# Redesigning a Minibinder Against a Crp/Fnr Family Transcriptional Regulator

The target is a bacterial Crp/Fnr family transcriptional regulator, and the binder is a 93-residue minibinder.

Target sequence: MSDARNDSAAGRSGAAEEADAMTIHDTGLVQPPIVPWITFRDQGCWEGVLHLGRKVEWRAGDVIQRPEDEVSGIFLLRSGTIKVAAASPGGLQRTLWLMGKGSVLGEAAMFGRHPYMHEIVAIEDCAAIEFSRATVMETLLPHHPAVSAALLSNMAAKCYIMSTQVEDTTFLSAAQRLGRFLYGVCLARGSRHVPLSHATIADLLGLHRVTVSNTVSALRRAGLLQHHTHDIVVADIGRLARFIEKDAPPV

Starting binder, the first working design: DIRKLVKKIVSFIPAKKVEAYIYKGGQVIIQFADDKGYVYNIWIYREFGALEKRIRLIRWDKDDDDDDDEVLFSEDLDKPNVLEELKKVLSKL

Predicted starting complex, target first:
Amino acid sequence: MSDARNDSAAGRSGAAEEADAMTIHDTGLVQPPIVPWITFRDQGCWEGVLHLGRKVEWRAGDVIQRPEDEVSGIFLLRSGTIKVAAASPGGLQRTLWLMGKGSVLGEAAMFGRHPYMHEIVAIEDCAAIEFSRATVMETLLPHHPAVSAALLSNMAAKCYIMSTQVEDTTFLSAAQRLGRFLYGVCLARGSRHVPLSHATIADLLGLHRVTVSNTVSALRRAGLLQHHTHDIVVADIGRLARFIEKDAPPV
Amino acid sequence: DIRKLVKKIVSFIPAKKVEAYIYKGGQVIIQFADDKGYVYNIWIYREFGALEKRIRLIRWDKDDDDDDDEVLFSEDLDKPNVLEELKKVLSKL
Repeated sequence: MSDARNDSAAGRSGAAEEADAMTIHDTGLVQPPIVPWITFRDQGCWEGVLHLGRKVEWRAGDVIQRPEDEVSGIFLLRSGTIKVAAASPGGLQRTLWLMGKGSVLGEAAMFGRHPYMHEIVAIEDCAAIEFSRATVMETLLPHHPAVSAALLSNMAAKCYIMSTQVEDTTFLSAAQRLGRFLYGVCLARGSRHVPLSHATIADLLGLHRVTVSNTVSALRRAGLLQHHTHDIVVADIGRLARFIEKDAPPV
Repeated sequence: DIRKLVKKIVSFIPAKKVEAYIYKGGQVIIQFADDKGYVYNIWIYREFGALEKRIRLIRWDKDDDDDDDEVLFSEDLDKPNVLEELKKVLSKL
């Protein structure tokens, strides 16, 4: 009996251009999802200036900065994750974004000449390098243009996150916003697994936790997420990608 | 051109049915399956804030919800010969 699989494999070279077996979904005008999670993998520009700063460590739960604290410099996050949170007058908190390796704290407040506006908390053990205001202004900016570009990239990331959140809140349902967030986290991690609690997701998206839980259940019923998993796991990335298009009907 | 790149990568894939999703800005998901119950994705993506794109091949057992995804290939897209290396990994599936 001949092996039809071998014959089929030999024929595949001719189908690359006109793929009867390939479907391309051009998502067209859909903007890439922007997750409220700031990381920078390439930190090469900092390696030559680390000695100009001071090593700092934080344990999980440490409050790094409070609203109205004076700005004395910036921090380059070397490892771990922090959250930046806003609080209402009644003490209700919302996470604005998470920050990880390669991200910078304090630059917006320092250049904006304004006290810290937000609470900054370590959500795991962290290591950072602190650069004083004097070091930033007198050494880094004048003599290290690649570091200056990295500071601009950090600020640009914050601008994109805030713009995306305004646009998504304005135009999308909670289910679409959750779908875009899950897809974006998968791409940022390179994994189908989203190891975030419903409470954390609710904080990041500005949704009630019950809304997140109900929407996750609905996405599981639709086959977009796996059932019966401890973490949220995306079952079908392709279908999720189609779901998050701005012109798709809400779930 | 991202479409030419996707078509080239798909030509390496030993599967009958392949779906590709192309976003404006050049993010890509390519999905295929084998007859052994594995699902594969090839992702071309940019970590937030990164200037360079990554290319990653992952797989998982569609029926096993306890295991993490297996990463079969993960490189910077601009690495020299990255597509030849990916082709080698795909040829062994």

Every structure and every binding outcome below was computed from models, not measured, so each is a prediction.

## 1. R56D with D69L

This variant carried two replacements in the binder: R to D at position 56, in strand 4, and D to L at position 69, in a loop. It was a far poorer predicted binder than the working design, which stayed unchanged. The binder's R56 had hydrogen-bonded through its side chain to the backbone of the target's R189 and G190, while D69 had formed a salt bridge with the target's R192. The variant's own placement was too uncertain to read new contacts. Leucine has no charge to offer R192, which may have contributed, but the two replacements cannot be separated here.

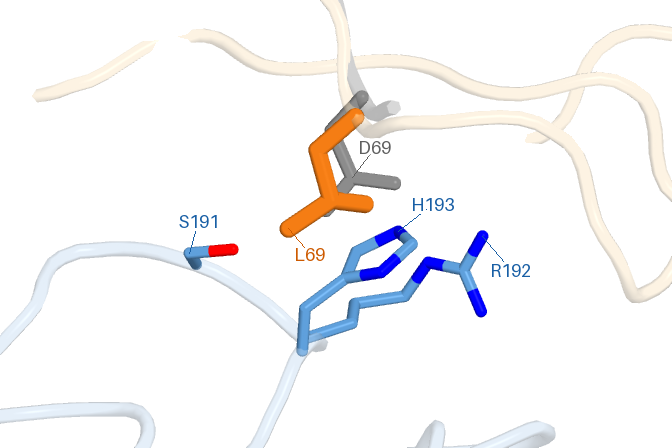
Replacement D69L laid onto the earlier design's pose, near the target's S191, R192 and H193, with the old side chain in gray, the new one in orange and the target in blue. In every panel, a dashed line is a polar contact in that particular model; the text follows the consensus of the predictions, so the two can differ.

## 2. K7Q

K to Q at position 7, in the binder's first helix, was predicted to leave binding essentially unchanged, and the working design stood. K7 had made only marginal contact with the target's M22 and I24, and Q7 kept a similarly faint touch on M22. Elsewhere, the backbones of the binder's K24 and G25 gained hydrogen bonds with the backbones of the target's L29 and V30. With so little contact at stake, removing the lysine's charge probably mattered little.

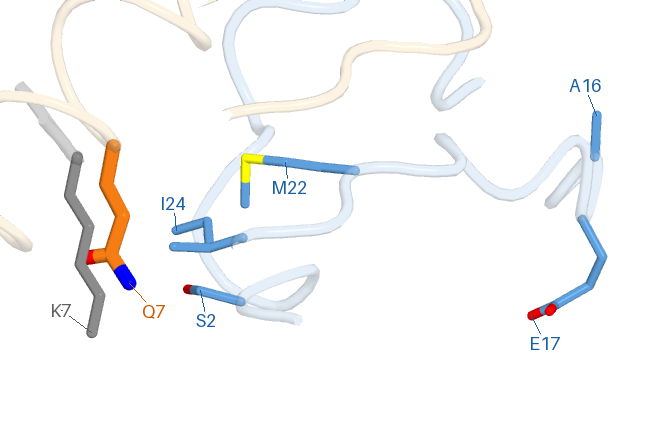
Replacement K7Q beside the target's M22 and I24.

## 3. F48M with R54Q

Here F became M at position 48, in a loop, and R became Q at position 54, in strand 4. In silico the variant performed about as well as the working design, which was kept. The binder's F48 had packed against the target's I34, I38 and A157; M48 held on to I34 alone. R54 had sat near the target's R41, a pairing of like charges, and Q54 made only slight contact there. The backbone of the binder's D67 also gained a hydrogen bond to the target's H193. Relief of the repulsion at R41 may have offset the lost packing, though the pair was not tested apart.

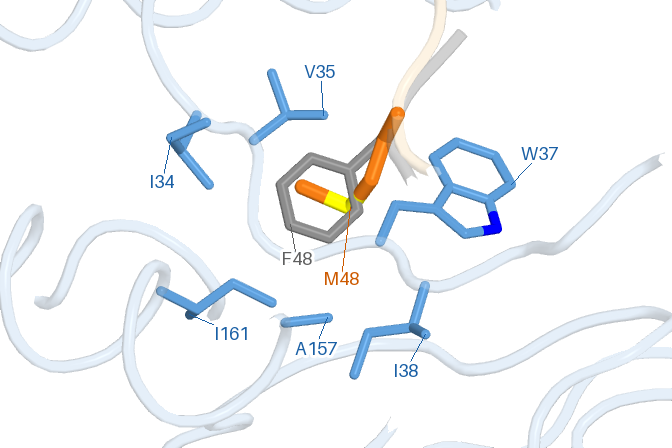
Replacement F48M near the target's I34, I38 and A157.

## 4. R3K with Q27K

Two lysines were introduced, R to K at position 3 in helix 1 and Q to K at position 27 in strand 2. Together they were predicted to impair binding, so neither was carried forward. In the working design, the binder's R3 formed a salt bridge with the target's D26, and Q27 packed against the target's P32. No reliable pose emerged for the variant. Since lysine keeps the positive charge at position 3, the new charge beside nonpolar P32 is one possible cause, but this variant cannot settle it.

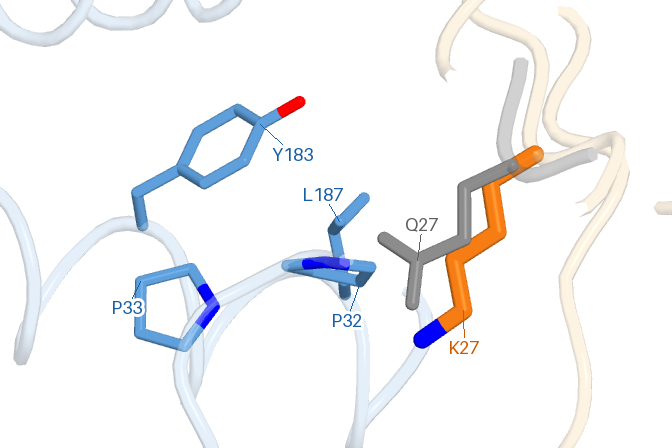
Replacement Q27K beside the target's P32 and neighboring Y183.

## 5. Y21E with K24R

This variant combined Y to E at position 21, in strand 1, with K to R at position 24, in the loop that follows. Its predicted binding was about level with that of the working design, which remained in place. The binder's Y21 had packed on the target's H25, G238 and R242 and hydrogen-bonded to R242. E21 kept the H25 contact and formed a salt bridge with R242, while R24 packed on the target's G28 just as K24 had. The new charge attraction to R242 plausibly made up for the smaller packing surface.

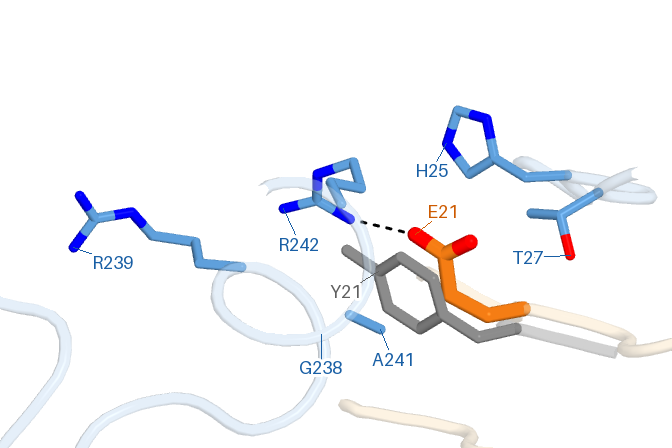
Replacement Y21E among the target's H25, G238 and R242.

## 6. A15E with E47K

A to E at position 15 and E to K at position 47, both in binder loops, made up the next variant. It underperformed the working design in silico and was set aside. A15 had no steady contact with the target, whereas E47 formed a salt bridge with the target's R41. The variant's modeled placement was not dependable enough to show what replaced that bridge. A lysine would bring a second positive charge toward R41, which may explain the loss, although A15E could also have played a part.

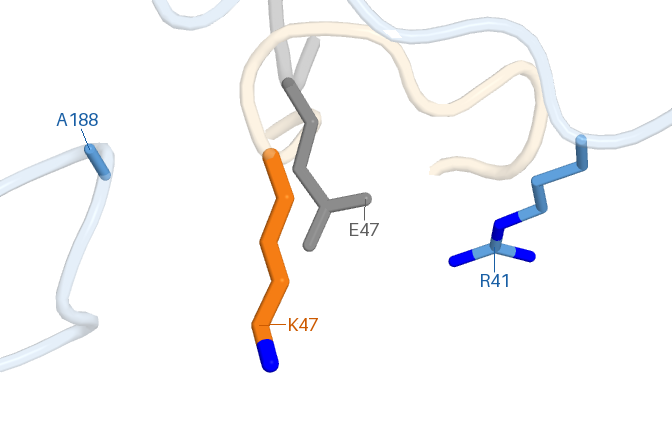
Replacement E47K near the target's R41 and A188.

## 7. R56K

With R to K at position 56, in strand 4, the variant was predicted to bind about as well as the working design, which did not change. K56 still packed on the target's G190 but lost the side-chain hydrogen bonds that R56 had made to the backbone of R189 and G190. Other contacts shifted too: the binder's F48 now packed on the target's F40, while Y21 lost its hydrogen bond to R242 and W43 its packing on R192. Lysine's retained length and positive charge may be enough at this position.

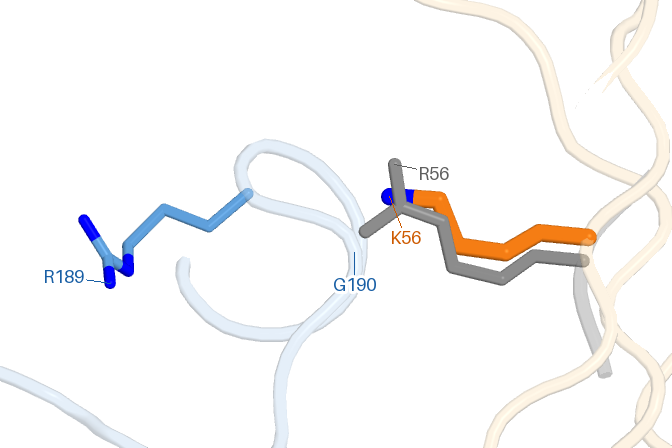
Replacement R56K beside the target's R189 and G190.

## 8. N41W with D69W

Two tryptophans went in, replacing N at position 41 in strand 3 and D at position 69 in its loop. The result was a far poorer predicted binder, and the working design was retained. The binder's N41 had made only faint contact with the target's I237, but D69 had bridged to the target's R192. No trustworthy pose was available for the variant. Tryptophan is bulky and cannot supply the lost negative charge, a likely part of the problem, though N41W may have added to it.

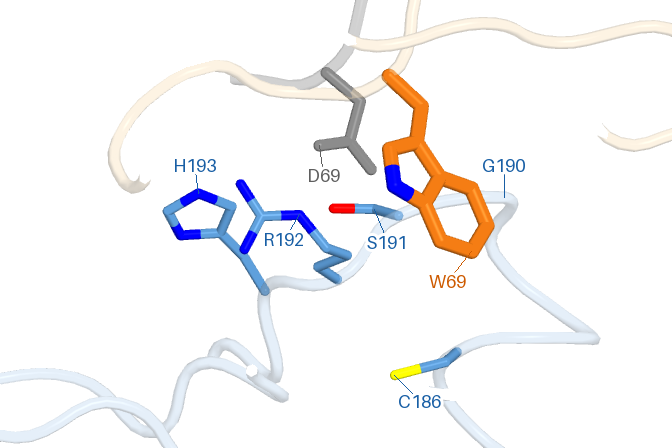
Replacement D69W near the target's G190, R192 and H193.

## 9. R56E

R to E at position 56 was tried alone, and it was predicted to impair binding, leaving the working design as it was. The binder's R56 had reached the backbone of the target's R189 and G190 with its side-chain hydrogen bonds. What E56 did instead could not be read with confidence. Because lysine was tolerated at this same position, the reversal of charge is a more plausible culprit than the loss of arginine itself.

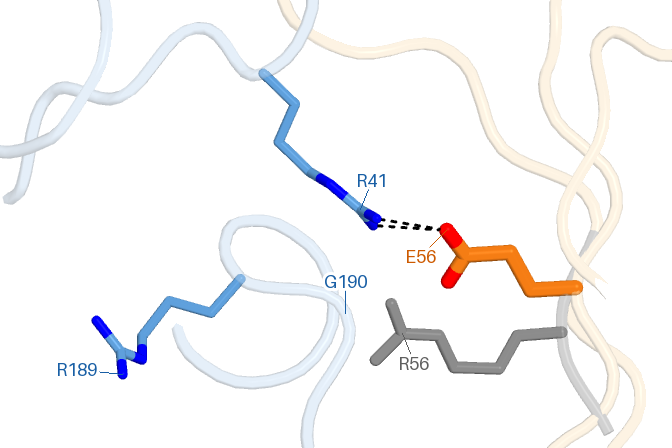
Replacement R56E near the target's R41, R189 and G190.

## 10. E47D

The loop residue at position 47 was changed from E to D, with no appreciable effect on predicted binding, and the working design was kept. The modeled salt bridge between the binder's E47 and the target's R41 gave way to marginal contact between D47 and the target's R41 and A188. The binder's W43 also stopped packing on the target's R192. Aspartate is shorter but still negative, so a favorable charge near R41 may have been preserved.

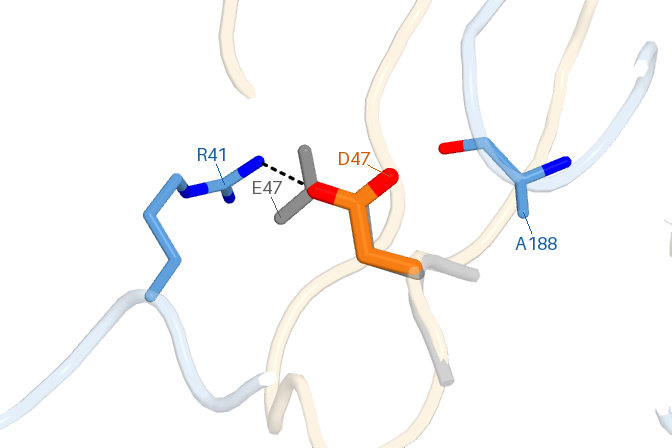
Replacement E47D beside the target's R41 and A188.

## 11. F48Y with D69L

This variant paired F to Y at position 48 with D to L at position 69, both in loops. Compared with the working design, which stayed in place, it was predicted to bind far worse. The working design's F48 packed on the target's I34, I38 and A157, and its D69 held the salt bridge with R192. The new contacts could not be assigned reliably. Losing the charge at position 69 is again a plausible contributor, while the effect of the added tyrosine hydroxyl remains unresolved.

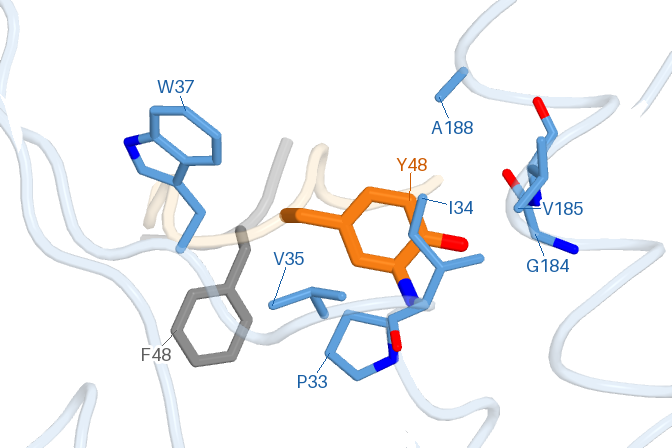
Replacement F48Y near the target's I34, V35 and W37.

## 12. D69T

D to T at position 69 tested this loop residue on its own. The variant was a poorer predicted binder than the working design, which was not altered. D69 had both packed on the target's R192 and formed a salt bridge with it; the pose of T69 was too uncertain to interpret. Threonine is polar but uncharged, so the result suggests that polarity alone does not replace the negative charge facing R192.

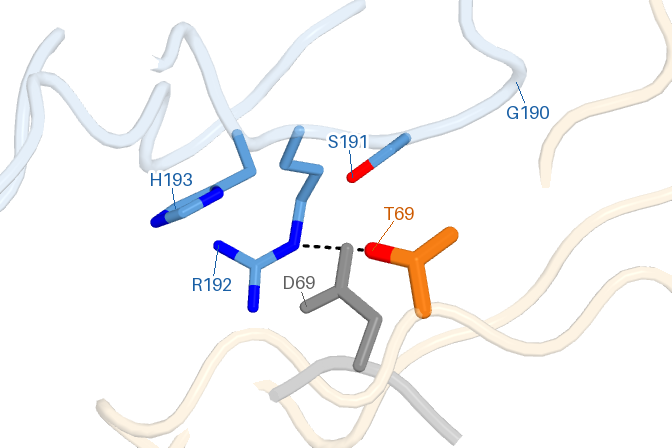
Replacement D69T near the target's S191, R192 and H193.

## 13. G25S

G to S at position 25, in the loop after strand 1, was predicted to improve binding by a large margin, and the variant became the new working design. G25 had no steady contact with the target. S25 hydrogen-bonded to the target's V30 through both its backbone and its side chain, and packed on Q31. The binder's V6 and A20 also gained packing on the target's I24, while F48 lost I34 and A157. The backbone pairing with V30 had appeared in the K7Q and R56K variants without a gain, so serine's small polar side chain is the likelier source of the benefit.

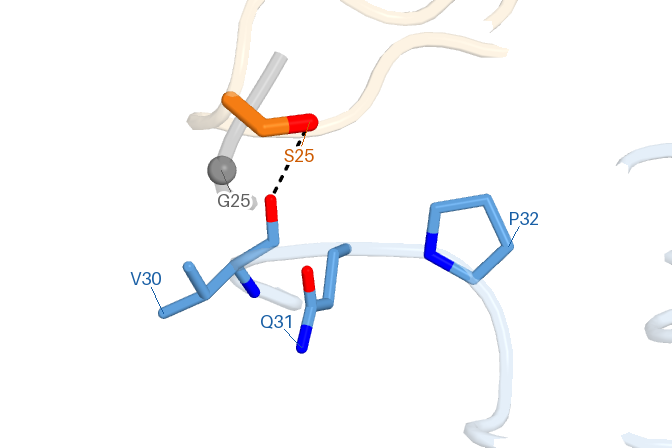
Replacement G25S beside the target's V30 and Q31.

## 14. K16G with W43F

Starting from the design with S25, this variant changed K to G at position 16, in a loop, and W to F at position 43, in strand 3. It outperformed the working design in silico, and both replacements were carried forward. Position 16 made only marginal contact before and after, first with the target's A21, then with D20. F43 kept W43's packing on the target's G190, S191 and I237 but lost C186. The binder's Y45 gained packing on A188 and R189. The smaller aromatic ring may have made room for that shift, though the contribution of K16G is unknown.

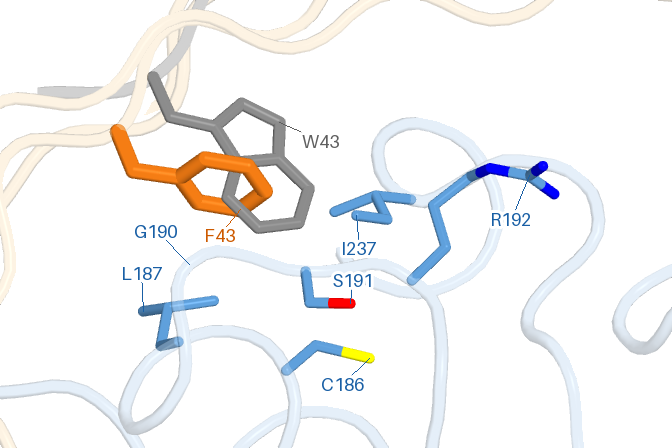
Replacement W43F among the target's C186, G190, S191 and I237.

## 15. Y21I with Q27N

Y to I at position 21, in strand 1, was joined by Q to N at position 27, in strand 2. Predicted binding was roughly the same, and the working design was not replaced. The binder's Y21 had packed on the target's H25, G238, A241 and R242 and hydrogen-bonded to R242 and the backbone of G238; I21 retained only H25. N27 packed on the target's P32 as Q27 had. The contacts do not explain why so large a loss at position 21 cost so little.

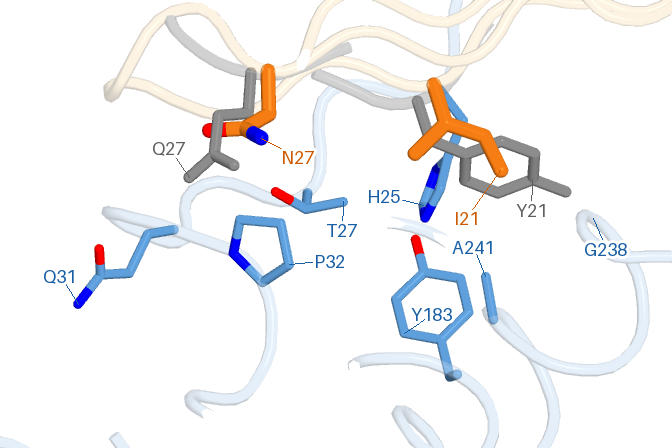
Replacements Y21I and Q27N near the target's H25, P32 and G238.

## 16. Y23H with F48P

The next variant brought Y to H at position 23, in strand 1, and F to P at position 48, in a loop. It was a better predicted binder than the working design and took its place, with both replacements retained. H23 reproduced Y23's contacts: packing on the target's T27, L29, Q31, P32 and Y183, plus a hydrogen bond to Y183. P48 kept the target's W37 and A188 but gave up V35, R189 and a backbone hydrogen bond with T39. The binder's I58 gained packing on R192. These contacts do not clearly account for the improvement.

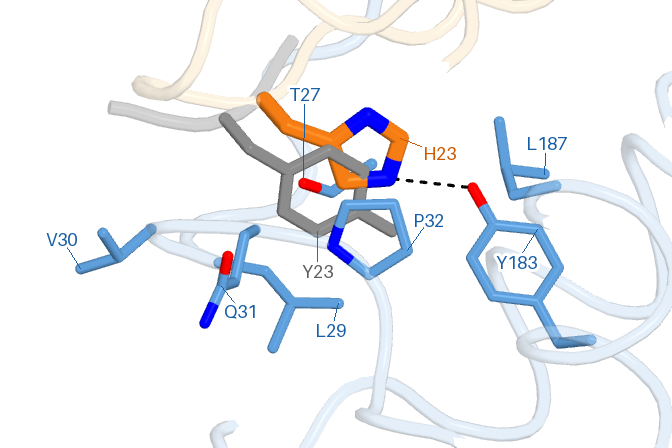
Replacement Y23H among the target's T27, L29, P32 and Y183.

## 17. H23Y with I58W

This variant returned position 23 from H to Y and changed I to W at position 58, in strand 4. It was predicted to impair binding severely, and the working design was left intact. Y23 kept the target's T27, L29 and Y183 but lost Q31 and P32. W58 exchanged I58's packing on R192 for G190 and I237. The whole pose shifted, and the binder's V6, I22 and I29 lost contacts with the target's I24, D26 and I237. Since Y23 had served in earlier working designs, the bulk of W58 is the likelier cause, but the two were not isolated.

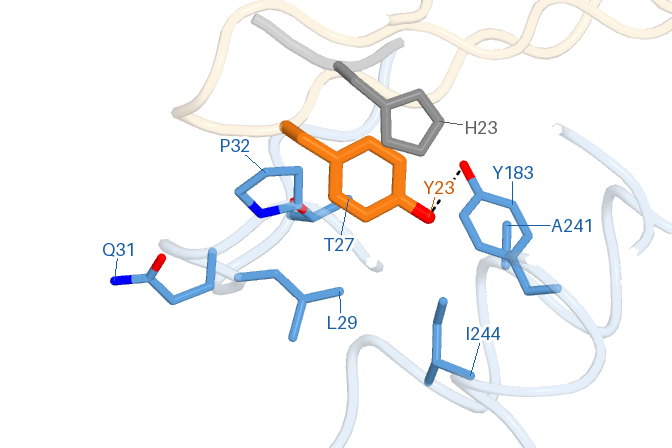
Replacement H23Y near the target's T27, L29, P32 and Y183.

## The final design

The best design overall was the one reached with Y23H and F48P. It carries K16G, Y23H, G25S, W43F and F48P, and is predicted to bind far better than the starting binder.

Final binder sequence: DIRKLVKKIVSFIPAGKVEAYIHKSGQVIIQFADDKGYVYNIFIYREPGALEKRIRLIRWDKDDDDDDDEVLFSEDLDKPNVLEELKKVLSKL

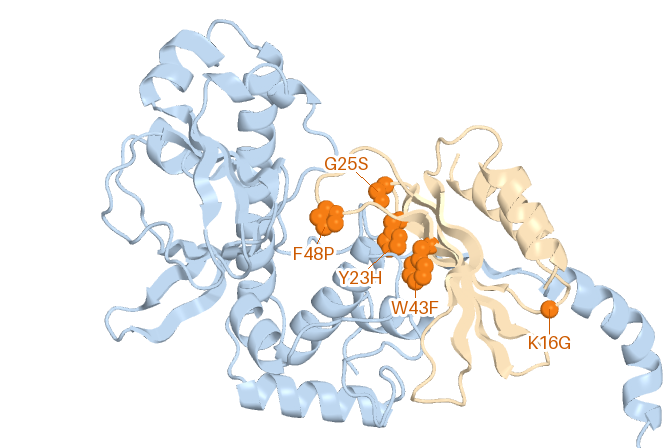
The whole final complex, with the target in pale blue, the binder in pale orange and the side chains that differ from the start as orange spheres.

## What this target wants from a binder

The predictions favor a negative charge at binder position 69, facing the target's R192. Threonine alone was worse there, and leucine and tryptophan appeared only in variants that fared far worse. Position 56 favors a long, positive side chain near the target's R189 and G190: lysine matched arginine, while glutamate did not. Near the target's R41, position 47 accepted either acid; lysine looks unwise, though it was tested only alongside A15E.

Serine at position 25 has the clearest support of any gain, since it was tested alone and added polar contact with the target's V30. Position 43 suits an aromatic residue, with phenylalanine favored over tryptophan only in combination with K16G. At position 23, histidine and tyrosine can both pack around the target's Y183 and hydrogen-bond to it; which is better remains open.

Other positions appear more forgiving. Position 21 tolerated glutamate and isoleucine, each in a paired variant, and position 7 tolerated glutamine. A neutral polar residue at position 27 suits the target's P32, while lysine there is doubtful. Position 48 accepted methionine and proline in combinations, so a large aromatic does not seem essential. Tryptophan at position 58 is best avoided until it has been tested alone.

Beneath these side chains, strand 1 of the binder pairs backbone to backbone with the target's segment from A21 to T27. No variant tested that pairing directly, but preserving it is a sensible starting point for further design.